An aspartate juts from a loop of the target, placing a negative charge beside a patch of leucines, isoleucine and valine. The target is a DUF4177 domain-containing protein from Synechococcales, and its partner is a 94-residue minibinder.

Target sequence: MMWEYTQLRFVPRGKSWTGEIEELWLDDQQLISRSQPQRDVSLIGLMNELGQQGWELVAYAQPFTGYHGGCYTFKRQK

Starting binder sequence: MPAPVREVLERLERIVERAEGRERPEIAIMIIKIRSPRERRALLRLVREIGRVPGVRVLPPQEGENVVLLNFILDLRRPENREALLEKVRRLLA

Structure prediction before any mutation:
């Protein structure tokens, strides 16, 4: 059985991640940058889109305590 | 038809087909893999065409090297908007 993985990394605007996303990465590709933040792109919406593509959330991490943002790791079978 | 264009159209068709009874605009987020500059150009052309449909607002696509993030805001509460989008999508899929 073969697994593949992808990561969604994000930095929200401000102290809450329920608003704009300032930075968004899918693996090594930046899709949202601080120079052009996106409204109406929610983290849960992104996770649901990955779910529709067959991805299952398996981990969450911050690089250090207090980091403003996070990294979600997903897996799916090949 | 390039695969990313078909994928977006099929996703939009399913969204419209489920939309009866909606009480607010739907936000559709799509992460679309592209494999060539030709696919990218075709996808972005499609997105512009869809953005002209009544009730559709498209936020600027966010582009990586081989993926595009799309965000559609779809006001499907009005029957004429649902009909317009469904007709457009089905015509392009035909």
């Amino acid at each position: 059985m073969m697994w593949e993985y992808t990561q969604l990394r994000f930095v929200p605007r401000g102290k809450s991640w329920t608003g704009e996303i300032e930075e968004l990465w899918l693996d090594d590709q930046q899709l949202i940058s601080r120079s052009q933040p996106q409204r109406d792109v929610s983290l849960i919406g992104l996770m649901n889109e990955l779910g529709q593509q067959g991805w299952e959330l398996v981990a969450y991490a911050q690089p250090f305590t207090g980091y403003h943002g996070g990294c979600y790791t997903f897996k799916r079978q090949k | 038809m390039p695969a990313p264009v078909r994928e977006v159209l099929e996703r939009l068709e399913r969204i419209v087909e489920r939309a009866e009874g909606r009480e607010r605009p739907e936000i559709a987020i799509m992460i679309i893999k592209i494999r060539s500059p030709r696919e990218r150009r075709a996808l972005l052309r499609l997105v512009r065409e869809i953005g002209r449909v009544p009730g559709v607002r498209v936020l600027p696509p966010q582009e990586g090297e081989n993926v595009v993030l799309l965000n559609f805001i779809l006001d499907l509460r009005r029957p004429e908007n649902r009909e317009a989008l469904l007709e457009k999508v089905r015509r392009l899929l035909a």

All structures and binding outcomes here are computed, and none has been measured. Each mutant carries substitutions in the current lead, the best binder so far, which at first is the starting design.

## Mutant 1

Problem: Binder N71, in the second strand, hydrogen-bonds to the backbone of that aspartate, target D40. What does N to I at position 71 do?

Solution: The mutant ranks lower and is set aside. I71 rests against target V41, and binder L69 gains contact with target L31. Isoleucine's side chain cannot hydrogen-bond, and the added packing apparently does not repay the loss.

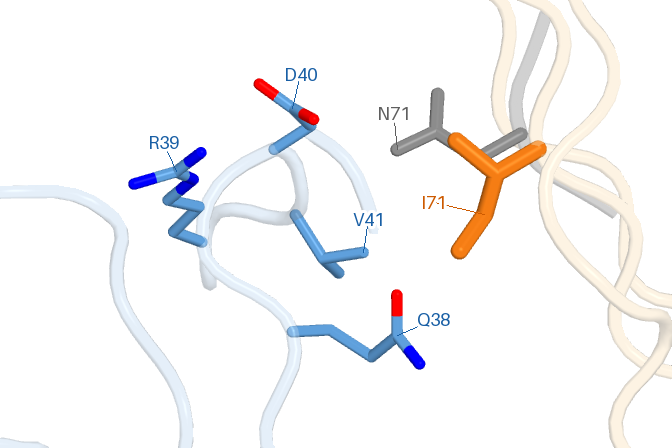
N to I at position 71, with the old side chain gray, the new one orange, and target Q38, R39, D40 and V41 blue. Only one of the repeated predictions is pictured each time, with dashes for its possible hydrogen bonds; some don't hold up in repeat predictions, and the text doesn't count them.

## Mutant 2

Problem: Binder loop residue L59 only grazes target Q38 and D40. How does L to P at position 59 fare?

Solution: Predicted affinity rises, and this becomes the current lead. P59 is just as peripheral, but target D40 gains a salt bridge with binder R57 and packing from binder N71 and I73, while binder V67 leaves target Q29. Proline restricts the backbone and may settle the loop in a shape that helps its neighbors.

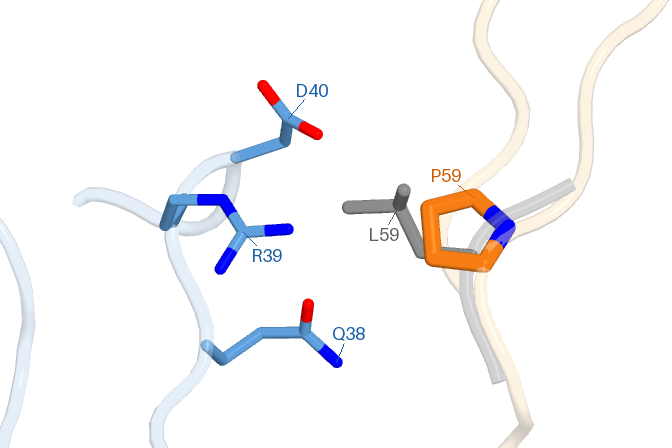
L to P at position 59, near target Q38, R39 and D40.

## Mutant 3

Problem: Binder V67, in the second strand, sits against target L31. What follows from V to Q at position 67?

Solution: The mutant scores far below the current lead, and no reliable complex is predicted. A polar amide probably makes a poor partner for the target's leucine, and valine also suits a strand better.

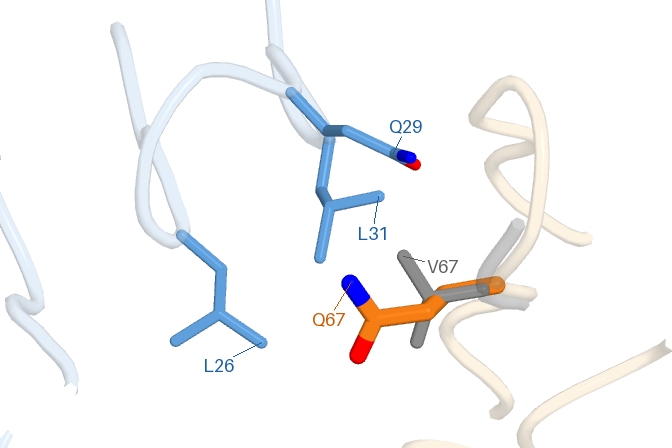
V to Q at position 67, with target L26, Q29 and L31.

## Mutant 4

Problem: Binder I31 has backbone hydrogen bonds with target E49 and Q53 and touches target E49 and L50. Binder E65 has a backbone hydrogen bond with target Q29, and binder V67 meets target L31. What comes of combining I to Y at position 31, E to T at position 65 and V to Q at position 67?

Solution: It ranks far lower and cannot be placed on the target with confidence. Q67 had the same effect alone, so the other substitutions cannot be judged.

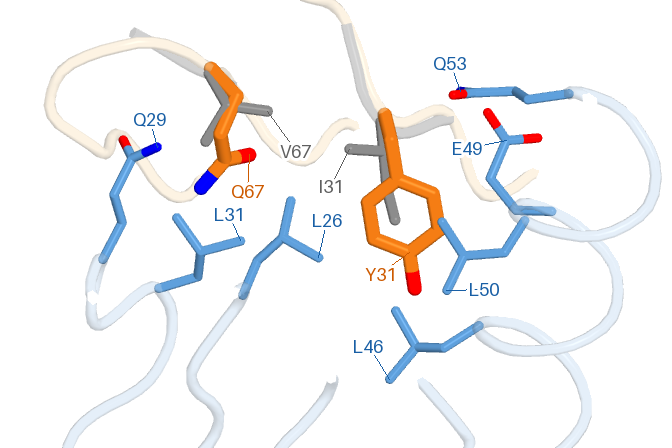
I to Y at position 31 and V to Q at position 67, overlaid on the earlier pose near target L31, E49 and L50.

## Mutant 5

Problem: Binder loop residue Q62 leans on target L31. What is the effect of Q to Y at position 62?

Solution: Predicted affinity is about the same, so Q62 stays. The ring spreads over target L31, I32, Q38 and V41 and hydrogen-bonds to Q38. Meanwhile binder N71 and I73 lose packing with target V41 and D40 respectively, which may cancel the gain.

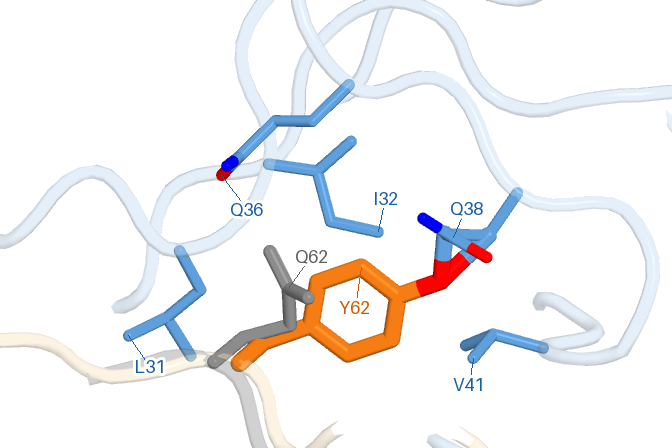
Q to Y at position 62, among target L31, I32, Q38 and V41.

## Mutant 6

Problem: Binder I73, in the second strand, touches target D40. What happens with I to S at position 73?

Solution: The mutant ranks about level with the current lead, which keeps I73. Serine makes no lasting contact with the target, suggesting that this packing against a charged residue contributes little.

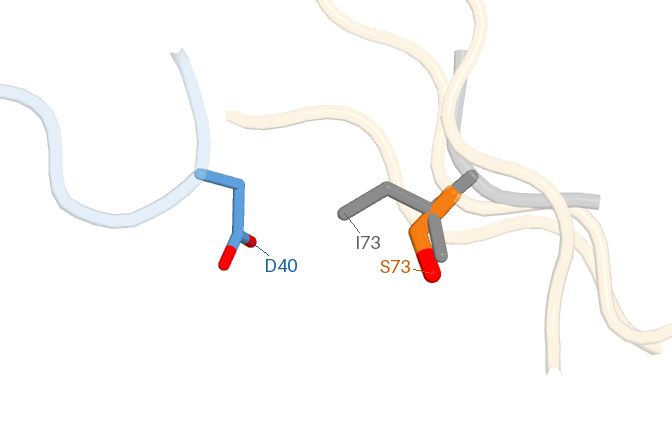
I to S at position 73, with target D40.

## Mutant 7

Problem: Binder E20 has no steady target contact, binder I29 lies on target V41 and G45, and binder E65 has a backbone hydrogen bond with target Q29. How do E to P at position 20, I to L at position 29 and E to Y at position 65 fare together?

Solution: The modelled interaction gets stronger, and all three enter the current lead. Binder L29 additionally reaches target L46, and binder Y65 keeps the backbone bond while packing against target Q29. P20 still has no steady contact, and binder N71 loses packing with target D40 and V41. Better surface coverage may explain the gain, but no single substitution can be credited.

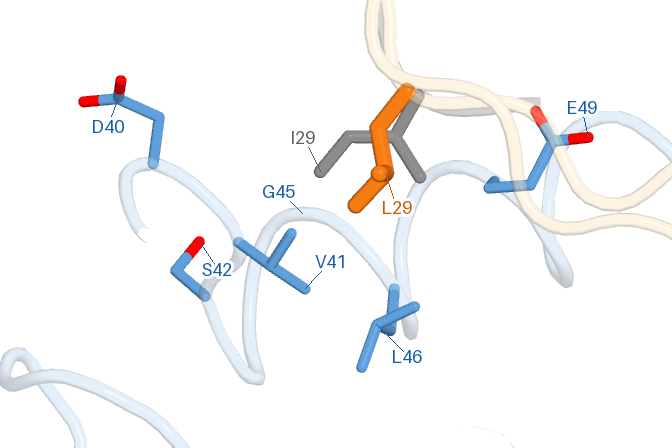
I to L at position 29, facing target V41, G45 and L46.

## Mutant 8

Problem: Binder N71 still hydrogen-bonds to the backbone of target D40. What does N to E at position 71 bring?

Solution: Predicted affinity falls sharply. E71 presses against target D40 without the hydrogen bond, bringing two negative charges together. Repulsion probably explains why this costs more than isoleucine does.

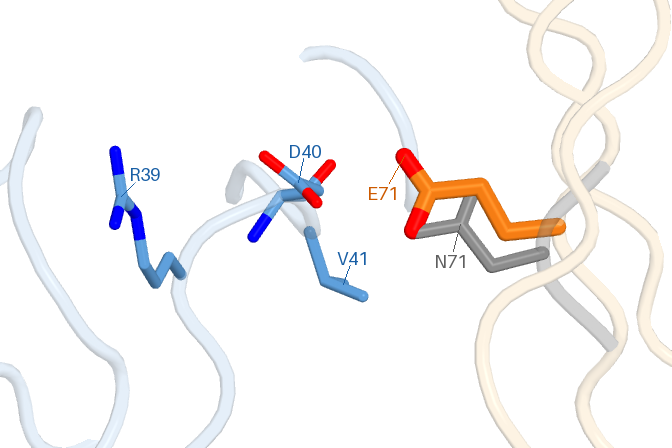
N to E at position 71, beside target R39, D40 and V41.

## Mutant 9

Problem: Binder L69, in the second strand, lightly brushes target L24, L31, I32 and L46. Where does L to Q at position 69 rank?

Solution: It ranks far lower, with no dependable binding arrangement. Those target neighbors are all hydrophobic, so glutamine would probably be shielded from water without finding hydrogen-bond partners. Even light contacts can mark a sensitive position.

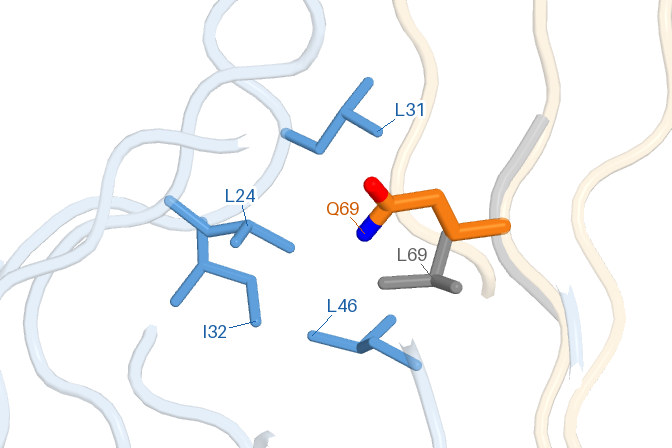
L to Q at position 69, overlaid on the earlier pose among target L24, L31, I32 and L46.

## Mutant 10

Problem: Binder I31 engages target E49, L50 and Q53, binder P60 has no steady contact, and binder N71 bonds to target D40's backbone. What results from I to N at position 31, P to H at position 60 and N to Y at position 71?

Solution: The mutant scores far below the current lead, and its placement is uncertain. A polar residue facing target L50 is one plausible cause, but the three effects cannot be separated.

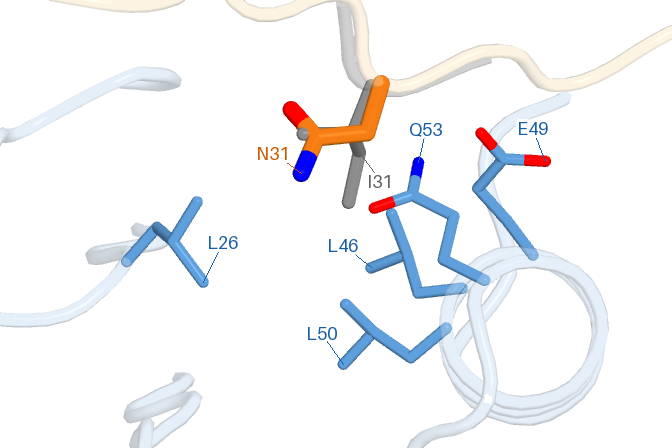
I to N at position 31, overlaid on the earlier pose near target E49, L50 and Q53.

## Mutant 11

Problem: In the current lead, binder Q62 rests on target Q38. What does Q to R at position 62 do?

Solution: The mutant is predicted to bind more tightly and becomes the current lead. R62 lies along target L31, Q36 and Q38, hydrogen-bonding to Q38 and the backbone of Q36. Arginine's long stem and donor-rich tip seem well matched to this polar target loop.

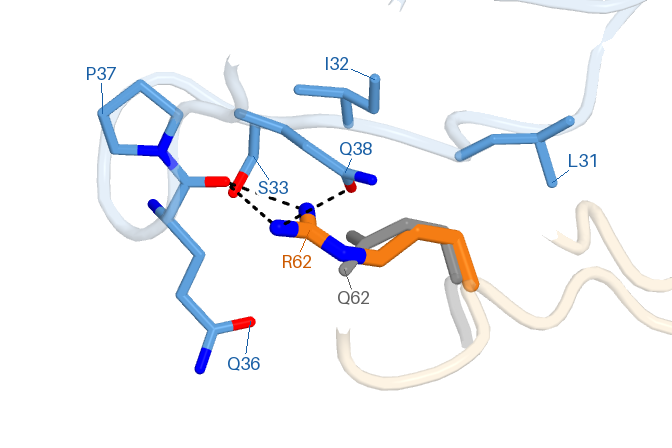
Q to R at position 62, with target L31, Q36 and Q38.

## Mutant 12

Problem: Binder N71 retains its bond to the backbone of target D40. How does N to Y at position 71 fare alone?

Solution: The modelled interaction gets weaker. Tyrosine packs against target D40 and V41, but D40 loses the hydrogen bond, its salt bridge with binder R57 and its contact with binder I73. Again, packing seems a poor exchange for asparagine's bond.

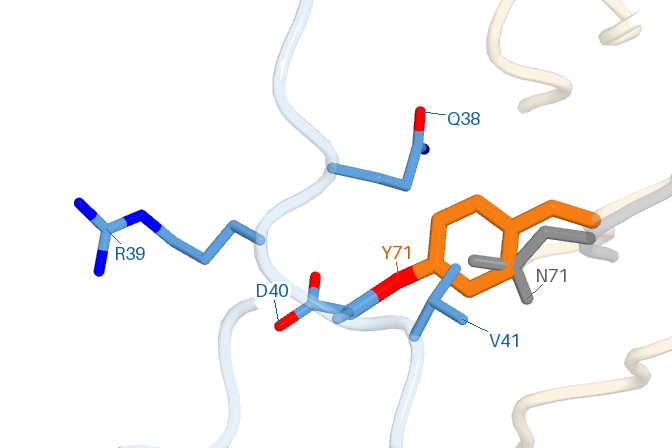
N to Y at position 71, next to target D40 and V41.

## Mutant 13

Problem: Binder R11, in the first helix, forms a salt bridge with target E49 and a hydrogen bond with target Q52. Binder I31 engages target E49, L50 and Q53, and binder R57 pairs with target D40. What follows from R to M at position 11, I to L at position 31 and R to F at position 57?

Solution: Predicted affinity falls steeply. The new leucine preserves isoleucine's contacts, but M11 only skims target E49 and Q52, F57 makes no steady contact, and binder Y65 loses packing with target D28. Losing both salt bridges is the likeliest cause, though neither is tested alone.

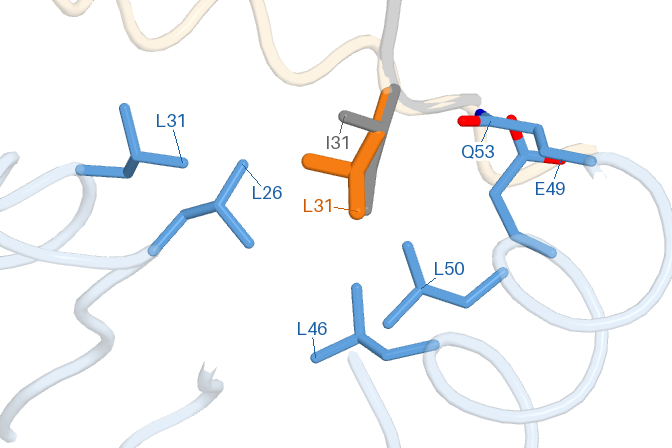
I to L at position 31, against target E49, L50 and Q53.

## Mutant 14

Problem: Binder L29, in the first strand, covers target V41, G45 and L46. What happens with L to A at position 29?

Solution: The mutant is predicted to bind more weakly. Alanine scarcely reaches target G45, L46 and E49, and the hydrogen bonds from binder R11 to target Q52 and binder N71 to target D40 disappear. Glycine leaves room on the target helix that probably needs a larger side chain to fill it.

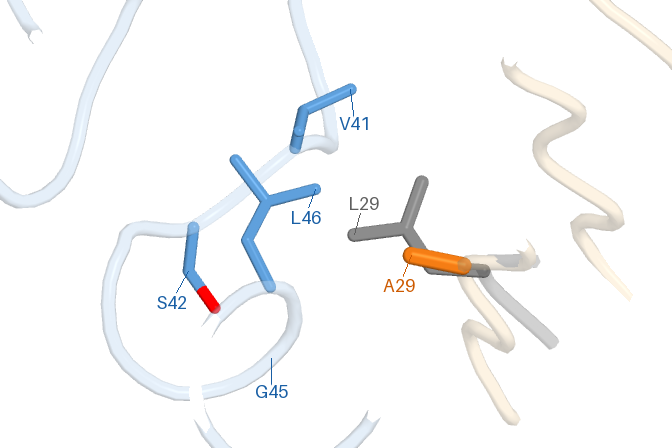
L to A at position 29, opposite target V41, G45 and L46.

## Mutant 15

Problem: Binder Y65 lies against target D28 and Q29, with a hydrogen bond to the former and a backbone bond to the latter. What is the effect of Y to R at position 65?

Solution: The mutant scores about the same, and Y65 stays. Arginine forms a salt bridge with target D28 and keeps both interactions with target Q29, apparently an even trade.

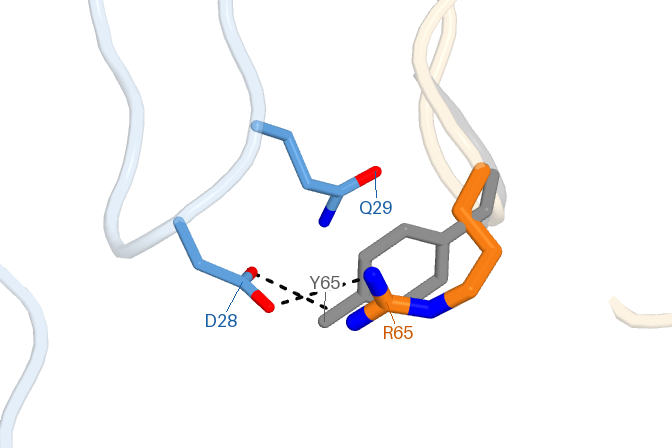
Y to R at position 65, beside target D28 and Q29.

## Mutant 16

Problem: Binder I31 meets target E49, L50 and Q53, binder Y65 meets target D28 and Q29, and binder V67 nestles against target L26 and L31. How do I to V at position 31, Y to F at position 65 and V to Y at position 67 fare together?

Solution: The mutant ranks far lower and yields no trustworthy pose. Tyrosine may be too bulky at position 67, though the smaller valine or the lost hydroxyl at position 65 could contribute.

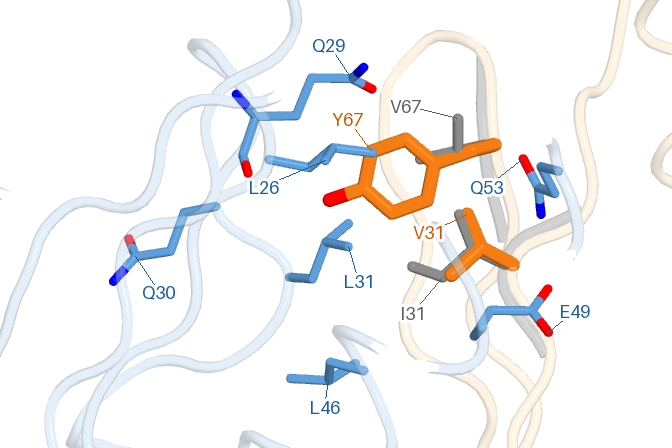
I to V at position 31 and V to Y at position 67, overlaid on the earlier pose near target L26, L31 and E49.

## What the target wants

The best design is mutant 11, which ranks far higher than the start and has a confidently predicted interface. It carries E to P at position 20, I to L at position 29, L to P at position 59, Q to R at position 62 and E to Y at position 65.

Final binder sequence: MPAPVREVLERLERIVERAPGRERPEIALMIIKIRSPRERRALLRLVREIGRVPGVRVPPPREGYNVVLLNFILDLRRPENREALLEKVRRLLA

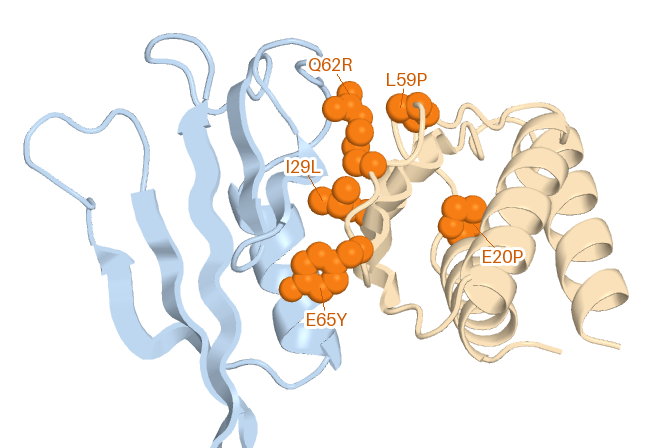
The final complex, with the target pale blue, the binder pale orange and side chains that differ from the start as orange spheres.

The predictions favor aliphatic side chains at binder positions 29, 31, 67 and 69, facing the hydrophobic patch that includes target L26, L31, V41, L46 and L50. Around it they favor specific polar partners: binder N71 for the backbone of target D40, binder R62 for target Q36 and Q38, and probably binder R11 and R57 for target E49 and D40. Proline at binder position 59 appears to help indirectly. Binder position 65 accepts tyrosine or arginine, and position 73 tolerates serine.

The predictions argue against glutamine at binder position 67 or 69, shrinking position 29 to alanine, and trading the hydrogen bond at position 71 for bulk or, above all, for a negative charge beside target D40.